Side-chain requirements for a nanobody against a shark liver fatty acid-binding protein

The site addressed here, on liver fatty acid-binding protein from Ginglymostoma cirratum, poses a mixed chemical problem. Nonpolar side chains lie among lysines, threonines and exposed backbone, so a binder must cover the former without stranding the latter away from water or a polar partner. All structures and outcomes below are computed predictions, untested by experiment.

Target sequence: VEAFLGSWKLQKSHNFDEYMKNLDVSLAQRKVATTVKPKTIISLDGDVITIKTESTFKSTNIQFKLAEEFDETTADNRTTKTTVKLENGKLVQTQRWDGKETTLVRELQDGKLILTCTMGDVVCTREYVREQ

Starting nanobody sequence: EVQLVESGGGLVQPGGSLRLSCAASGFTFKTSDGIGWVRRAPGKGEELVAYIWPSEGVVWYADSVKGRFTISADISKNTAYLQMNSLRVEDTAVYYCARVKSDDDGGGQLEYWGQGTLVTVSS

Predicted starting complex, target first:
């Protein structure tokens, strides 16, 4: 978990529009969301992890303990049952709502934070570089 | 070279109206690229205010301005507009027009040109 801590800025994104379509995000919202380059701040206080995502469009802030399910309100206004686990050095976030499931996997590669978002057959990757 | 020149700012009382213009050269509004209005108030960061994607008929507004501001485009004049009604003191800012350039993910990046146009809402 310590390796993930810090401030990360989105540098590159692949297939994010298709991922958002699979989440039923409106066209207007998808156009704005693909335009912005958010910052993600990951911090730890005791055993509570905070992941904060900030942009000129929207900001989210989730707080959780590993392997403990929590209620999450997502940037696209889904209310999900969410669990985050550390598996093979990766942060694996699973969101479940309305009988559906999506995963967000965070891993470190070559000093970059790689976010892989999967919904059904659609796979999105978003690459972040350390800011501080 | 793409250029965007903002105009139409000024001093107005609360409740008043202004119409901002953004004249484009080096591209046309018939493209897949978008046009956004961004404002910067003193002591605050940048806020995306309104966004138009003319080829797809998409408009978007920030909650802070929804119902009061209207973005539009006049293709014959290669110009975009921001009609600002029911202005409030908190709308005081420098307003920048920005082009959204497409990237390989179908998204874009906002670009700013010029010095913007100052809108001051004061009694």
């Amino acid at each position: 978990v310590e390796a993930f801590l810090g401030s990360w800025k989105l540098q590159k994104s692949h297939n994010f529009d298709e991922y958002m379509k699979n989440l039923d995000v409106s066209l207007a919202q998808r156009k704005v969301a693909t335009t912005v380059k958010p910052k993600t701040i990951i911090s730890l206080d005791g055993d509570v992890i905070t992941i904060k995502t900030e942009s000129t469009f929207k900001s989210t802030n989730i707080q959780f303990k590993l392997a403990e399910e929590f209620d999450e309100t997502t940037a696209d206004n889904r209310t999900t049952k969410t669990t985050v686990k550390l598996e093979n050095g990766k942060l694996v976030q699973t969101q479940r709502w309305d009988g559906k499931e999506t995963t967000l996997v965070r891993e470190l590669q070559d000093g970059k934070l790689i976010l892989t978002c999967t919904m059904g057959d659609v796979v999105c990757t978003r690459e972040y570089v350390r800011e501080q | 070279e793409v250029q965007l020149v903002e105009s139409g700012g000024g001093l107005v009382q609360p409740g008043g109206s202004l119409r901002l213009s953004c004249a484009a050269s080096g591209f046309t509004f018939k493209t897949s690229d978008g046009i956004g209005w961004v404002r910067r108030a003193p002591g605050k960061g940048e806020e995306l205010v309104a966004y138009i994607w003319p080829s797809e008929g998409v408009v978007w507004y920030a909650d802070s301005v929804k119902g009061r501001f209207t973005i539009s485009a006049d293709i014959s004049k290669n110009t975009a507009y921001l009609q600002m009604n029911s202005l409030r003191v908190e709308d005081t800012a420098v307003y920048y027009c920005a082009r959204v350039k497409s990237d390989d993910d179908g998204g874009g990046q906002l670009e700013y040109w010029g010095q913007g146009t100052l809108v001051t809402v004061s009694s």

Numbering is sequential along each chain and follows no antibody scheme. Residues belong to the binder unless marked as the target's. Each step modifies the current lead, initially the starting nanobody, and only improvements are carried forward.

Step 1 is Trp53Ile + Asp105Tyr. Trp53, in CDR2, rests against target Lys31, and Asp105, in CDR3, against target His14. Swapping in the pair is predicted to weaken binding. The variant cannot be placed reliably on the target, and neither substitution can be singled out.

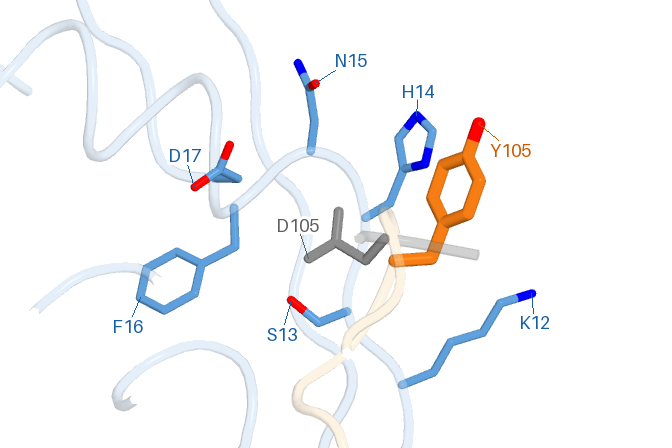
Asp105Tyr overlaid on the earlier pose beside target Lys12 to Asp17, with the old side chain gray, the new one orange and target residues blue. The close-ups each come from a single predicted structure, whose polar contacts are dashed; a bond that most other predictions lack is treated as absent in the text.

Step 2, Tyr51Gln + Asp104Ala, changes a CDR2 and a CDR3 residue that both lack persistent target contacts. Predicted affinity improves greatly, and this variant becomes the current lead. Gln51 lies against target Val32, while backbone hydrogen bonds join Ala104 to target Asp17 and Asp105 to target His14 and Phe16. Removing a carboxylate near target Asp17 may let the backbones approach, although the two substitutions are not separated here.

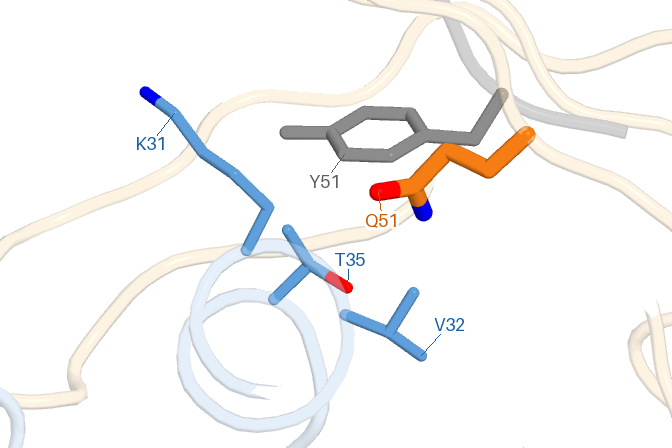
Tyr51Gln with target Lys31, Val32 and Thr35.

Step 3 is Ser102Trp + Asp103Gln in CDR3, where Ser102 hydrogen-bonds to target Thr34 and Asp103 grazes it. Modelled target engagement is sharply reduced. Trp102 leans on target Lys31, Gln103 finds no steady partner, and Ala104 and Asp105 lose backbone hydrogen bonds, suggesting a displaced loop.

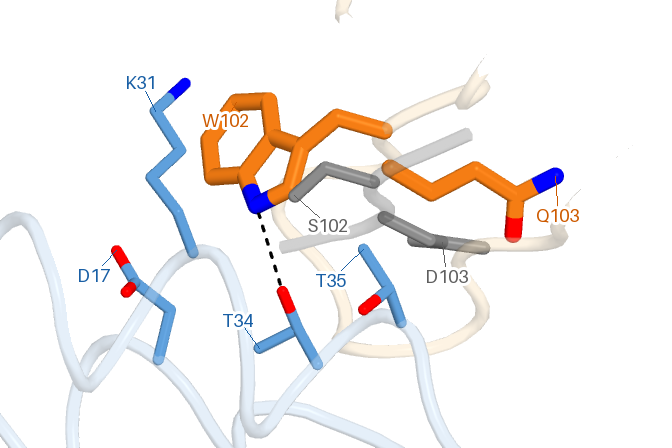
Ser102Trp + Asp103Gln with target Asp17, Lys31, Thr34 and Thr35.

Step 4 is Glu56Leu + Val58Asn in CDR2. Glu56 forms a salt bridge with target Lys31, and Val58 covers target Leu27 and Ala28. The pair yields a far looser predicted binder, with no dependable binding geometry. Losing the charge pair and placing an amide on a nonpolar helical patch could both contribute.

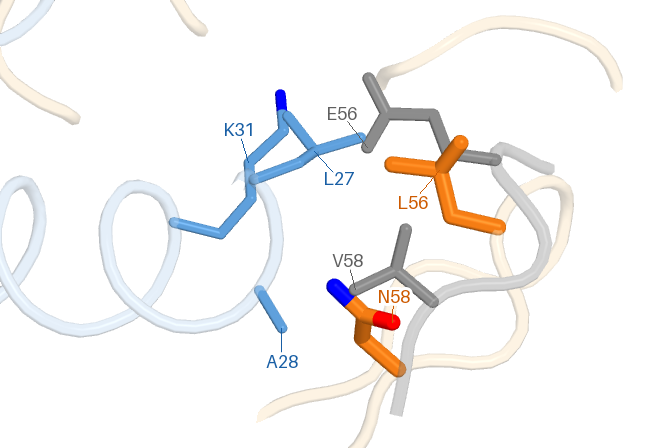
Glu56Leu + Val58Asn with target Leu27, Ala28 and Lys31.

Step 5, Gly107Asn, adds a side chain where CDR3 brushes target Ser13, Thr34 and Lys37. The swap is expected to leave a weaker binder. Asn107 hydrogen-bonds to the backbone of target Ser13, but framework Leu48 loses its backbone bond to target Thr56, as does Ala104 to target Asp17. The local gain apparently comes at a cost elsewhere.

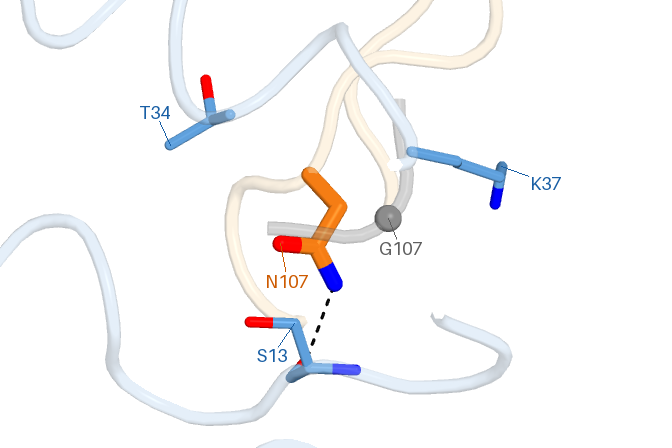
Gly107Asn with target Ser13, Thr34 and Lys37.

Step 6, Trp53Ile + Ser102Leu, replaces the indole lying on target Lys31 and Thr35 and the serine bonded to target Thr34. Computed affinity declines steeply, and no reliable pose emerges. Aliphatic side chains offer neither a broad ring face nor a hydroxyl, and either loss may matter.

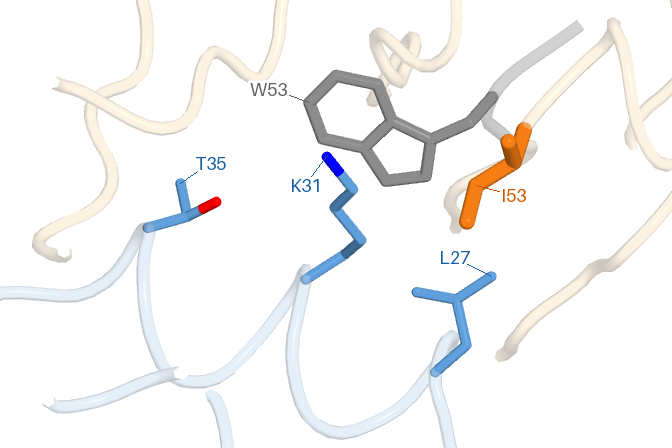
Trp53Ile with target Leu27, Lys31 and Thr35.

Step 7 is Asp105Val. In the current lead, Asp105 uses both backbone and side chain to hydrogen-bond along target Ser13 to Phe16. Predicted engagement is greatly reduced. Val105 only skims this stretch, and Ala104 loses its bond to target Asp17. A polar side chain probably helps hold the two backbones together.

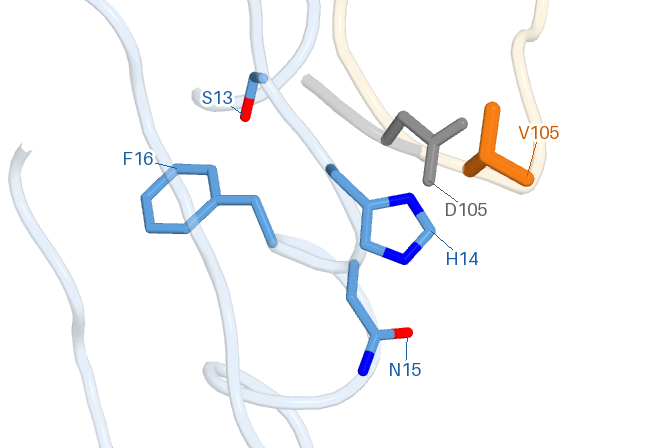
Asp105Val with target Ser13, His14, Asn15 and Phe16.

Step 8 is Trp53Glu + Gly106Met. Trp53 contacts target Lys31 and Thr35, while Gly106 in CDR3 lightly touches target Leu10, Ser13, Phe16, Thr34 and Arg126. The result is a much looser modelled binder whose placement is uncertain. Methionine may not fit the enclosed glycine position, and any attraction between Glu53 and target Lys31 seems insufficient to compensate.

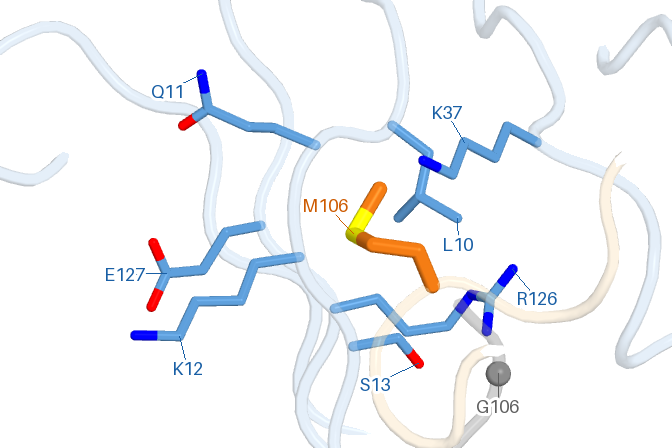
Gly106Met overlaid on the earlier pose, near target Leu10 to Ser13, Lys37 and Arg126.

Step 9, Gly108Ala, adds a methyl group where the CDR3 backbone pairs with that of target Thr34. This is predicted to leave a far weaker binder. The bond survives and Ala108 meets target Thr34 and Thr35, but Leu48 and Ala104 lose their backbone bonds to the target. Even a methyl may shift the loop or restrict a conformation open to glycine.

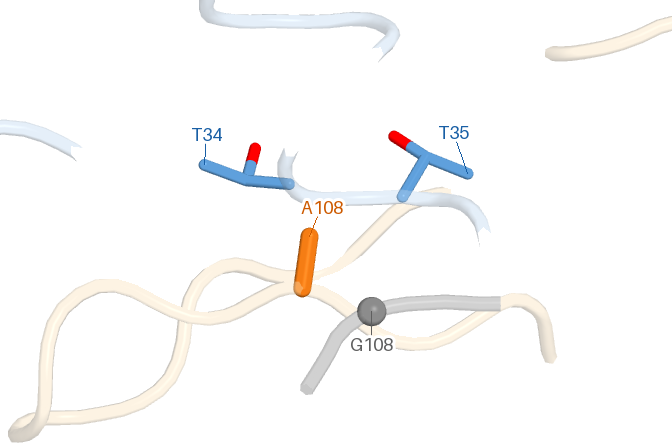
Gly108Ala with target Thr34 and Thr35.

Step 10 is Trp53Ile + Gln109Trp. Trp53 lies across target Lys31 and Thr35, and Gln109 in CDR3 makes marginal contact with target Thr35 and Lys37. Predicted affinity falls far below that of the current lead. The complex is poorly defined, as with the earlier Trp53 replacements, which implicates loss of the indole without isolating it.

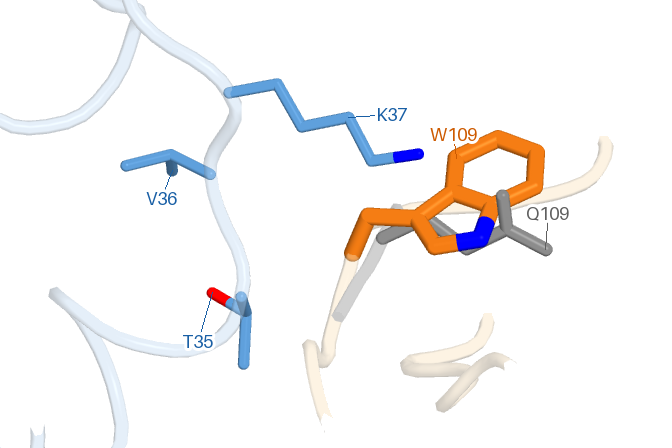
Gln109Trp overlaid on the earlier pose, near target Thr35, Val36 and Lys37.

Step 11, Gln51Tyr + Gln109Trp, replaces one glutamine resting on target Val32 and another skimming target Thr35 and Lys37. Computed engagement is reduced. Tyr51 contacts target Val32 and Thr35, and Trp109 spreads over target Leu10 and Thr35 to Lys37, yet Ala104 and Asp105 lose backbone bonds. Extra aromatic packing seems a poor exchange for that pairing.

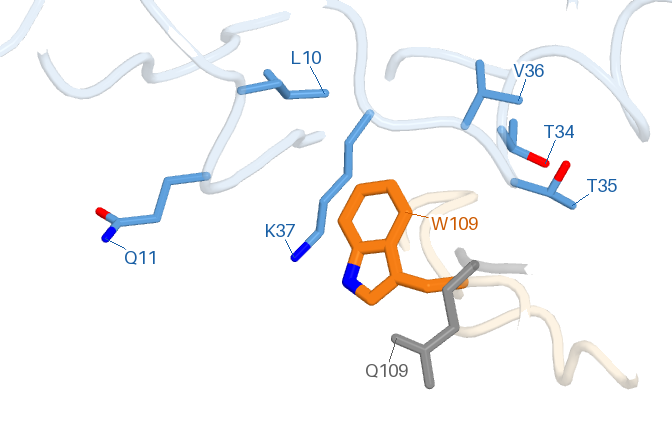
Gln109Trp with target Leu10, Gln11 and Thr34 to Lys37.

Step 12 is Gly107Asn + Leu110Gln in CDR3. Gly107 sits loosely by target Ser13, Thr34 and Lys37, and Leu110 by target Thr35 and Thr56. The pair yields a tighter predicted binder and becomes part of the current lead. Asn107 again bonds to the backbone of target Ser13, Gln110 hydrogen-bonds to target Thr35, and Ser102 gains a bond to target Lys31. Comparison with step 5 credits Leu110Gln, at least alongside Asn107, plausibly because an amide suits the threonine better than leucine does.

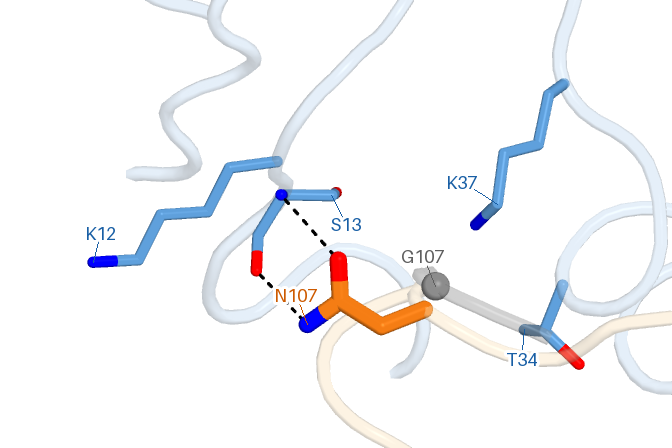
Gly107Asn with target Lys12, Ser13, Thr34 and Lys37.

Step 13, Gly108Arg, alters a residue whose backbone now bonds to target Thr34 and Lys37. Swapping in arginine is expected to weaken binding greatly. Arg108 instead bonds to the backbone of target Thr35 and lies along target Lys37, while Gln51 loses its hold on target Val32 and Thr35. Together with alanine, this suggests little tolerance for a side chain here.

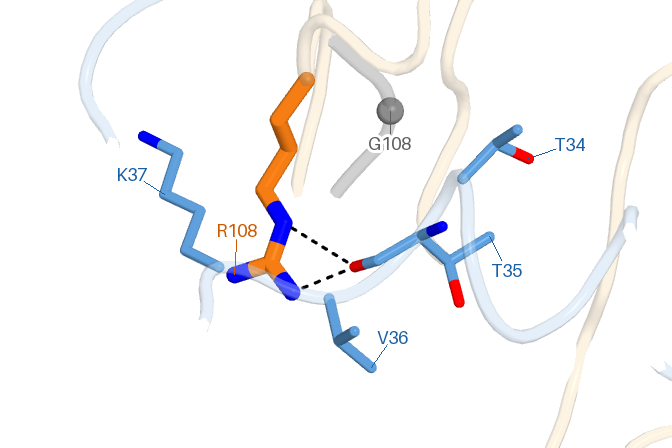
Gly108Arg with target Thr34, Thr35, Val36 and Lys37.

Step 14, Asp105Thr, exchanges the aspartate bonded along target Ser13 to Phe16. Modelled affinity declines. Thr105 makes backbone bonds with target His14, Asn15 and Phe16, but the side-chain bonds disappear, as does the bond from Gln110 to target Thr35. Threonine appears to preserve more pairing than valine without replacing the carboxylate.

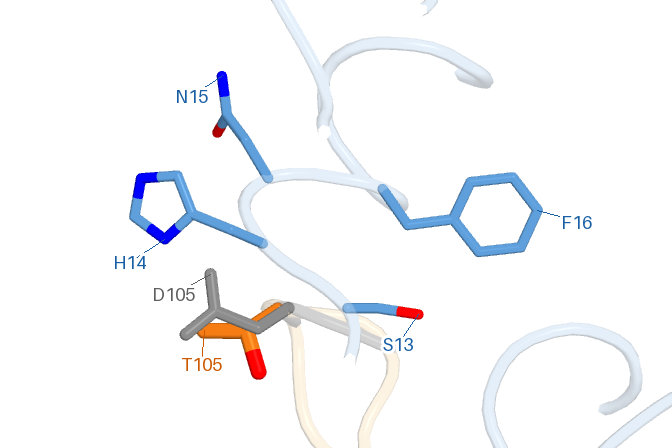
Asp105Thr with target Ser13, His14, Asn15 and Phe16.

Step 15, Val100Ala, trims a CDR3 residue that just reaches target Thr35. Predicted engagement improves, and the variant becomes the current lead. Ala100 is equally peripheral, so its own contacts do not explain the result. Asp103 gains a backbone bond to target Thr34, Trp53 trades target Thr35 for Val32, and Gln51 loses its bond to that threonine. The smaller residue may let the loops settle differently.

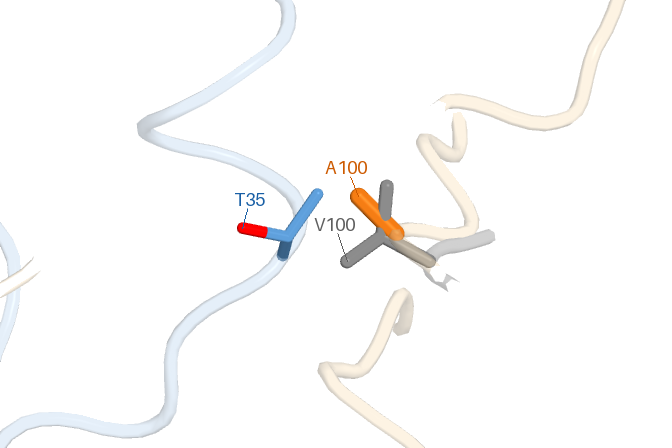
Val100Ala with target Thr35.

Step 16 is Ala100Gln + Asn107His. Ala100 grazes target Thr35, and Asn107 bonds to the backbone of target Ser13. The combination gives a far looser computed binder. Gln100 hydrogen-bonds to target Thr35, but His107 moves against target Lys12, and Leu48, Ser102 and Asp103 all lose contacts. Added bulk at either position could be responsible.

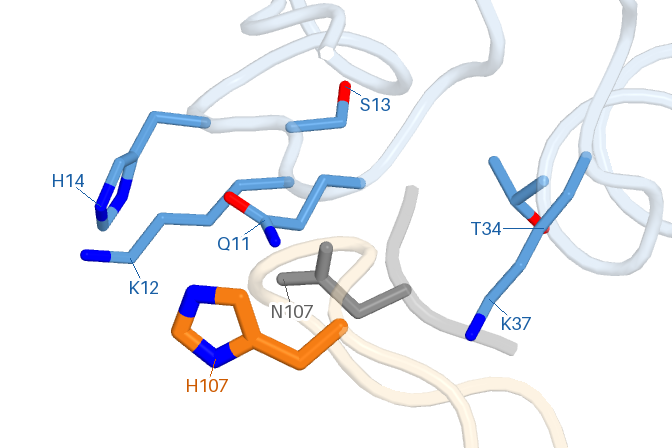
Asn107His with target Gln11 to His14, Thr34 and Lys37.

Step 17, Gly106Asn + Asn107His, replaces the glycine near target Phe16 and Thr34 and the asparagine bonded to target Ser13. The swap is predicted to leave a much weaker binder. Asn106 presses on target Phe16 and Thr34, His107 meets target Lys12, and the losses of step 16 recur. This points to the shared histidine, although it is not tested alone.

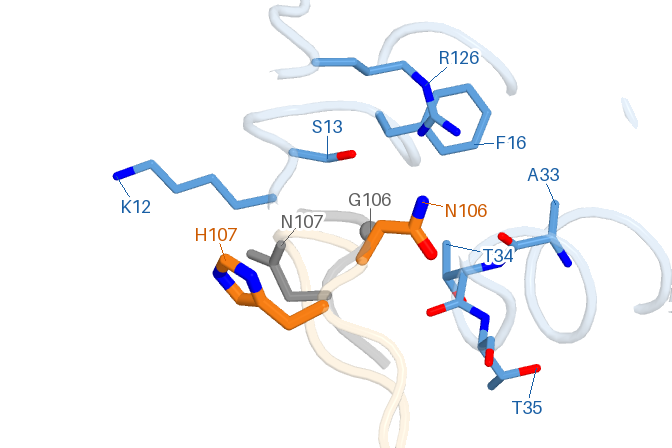
Gly106Asn + Asn107His with target Lys12, Ser13, Phe16, Thr34 and Arg126.

Step 18 is Ser102Tyr + Asp103Tyr. Ser102 hydrogen-bonds to target Lys31, and the Asp103 backbone to target Thr34. Expected affinity declines from the current lead. Both bonds vanish as Tyr102 settles on those residues and Tyr103 makes only glancing contact, while Asp105 loses its side-chain hold on target His14. As in step 3, bulk here probably disturbs the neighboring loop.

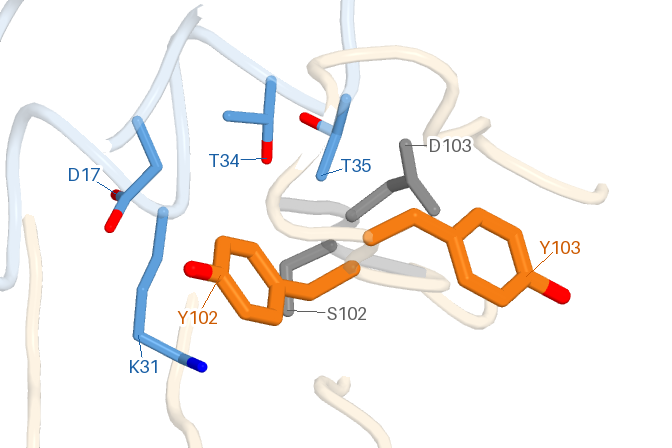
Ser102Tyr + Asp103Tyr with target Asp17, Lys31, Thr34 and Thr35.

The best design overall is that of step 15, carrying Tyr51Gln + Val100Ala + Asp104Ala + Gly107Asn + Leu110Gln. It is predicted to bind far better than the starting nanobody, and its interface is modelled with confidence.

Final sequence: EVQLVESGGGLVQPGGSLRLSCAASGFTFKTSDGIGWVRRAPGKGEELVAQIWPSEGVVWYADSVKGRFTISADISKNTAYLQMNSLRVEDTAVYYCARAKSDADGNGQQEYWGQGTLVTVSS

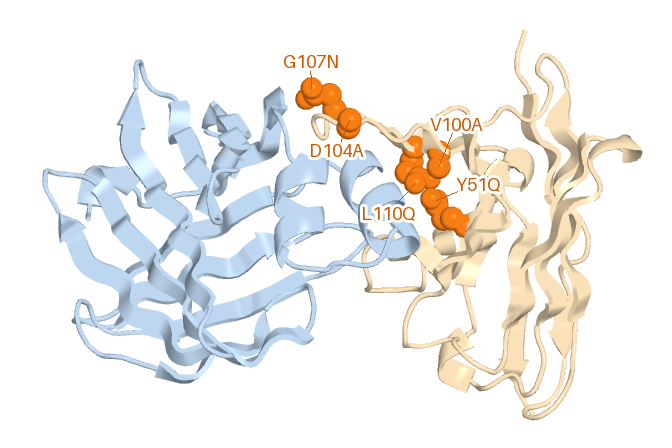
The final complex, with the target pale blue, the binder pale orange and side chains that differ from the start as orange spheres.

For this target, the predictions favor a CDR3 that lies close enough for backbone hydrogen bonding. Ala104 and Asp105 follow target Ser13 to Asp17, with aspartate preferred over threonine or valine at position 105. Gly108 pairs with target Thr34, and the amides of Asn107 and Gln110, introduced together, engage target Ser13 and Thr35. Alanine is favored over valine at position 100, and paired substitutions suggest keeping Ser102 and Gly106 small.

On the target helix, the favored CDR2 offers aromatic Trp53 and acidic Glu56 to target Lys31, nonpolar Val58 to target Leu27 and Ala28, and Gln51 to target Val32, though none is varied alone. Trp60 and framework Leu48, never substituted, extend the interface to target Phe57. The predictions argue against removing the Trp53 ring or the Asp105 carboxylate, adding a side chain at position 108, or gaining bulky packing in CDR3 at the expense of its backbone hydrogen bonds.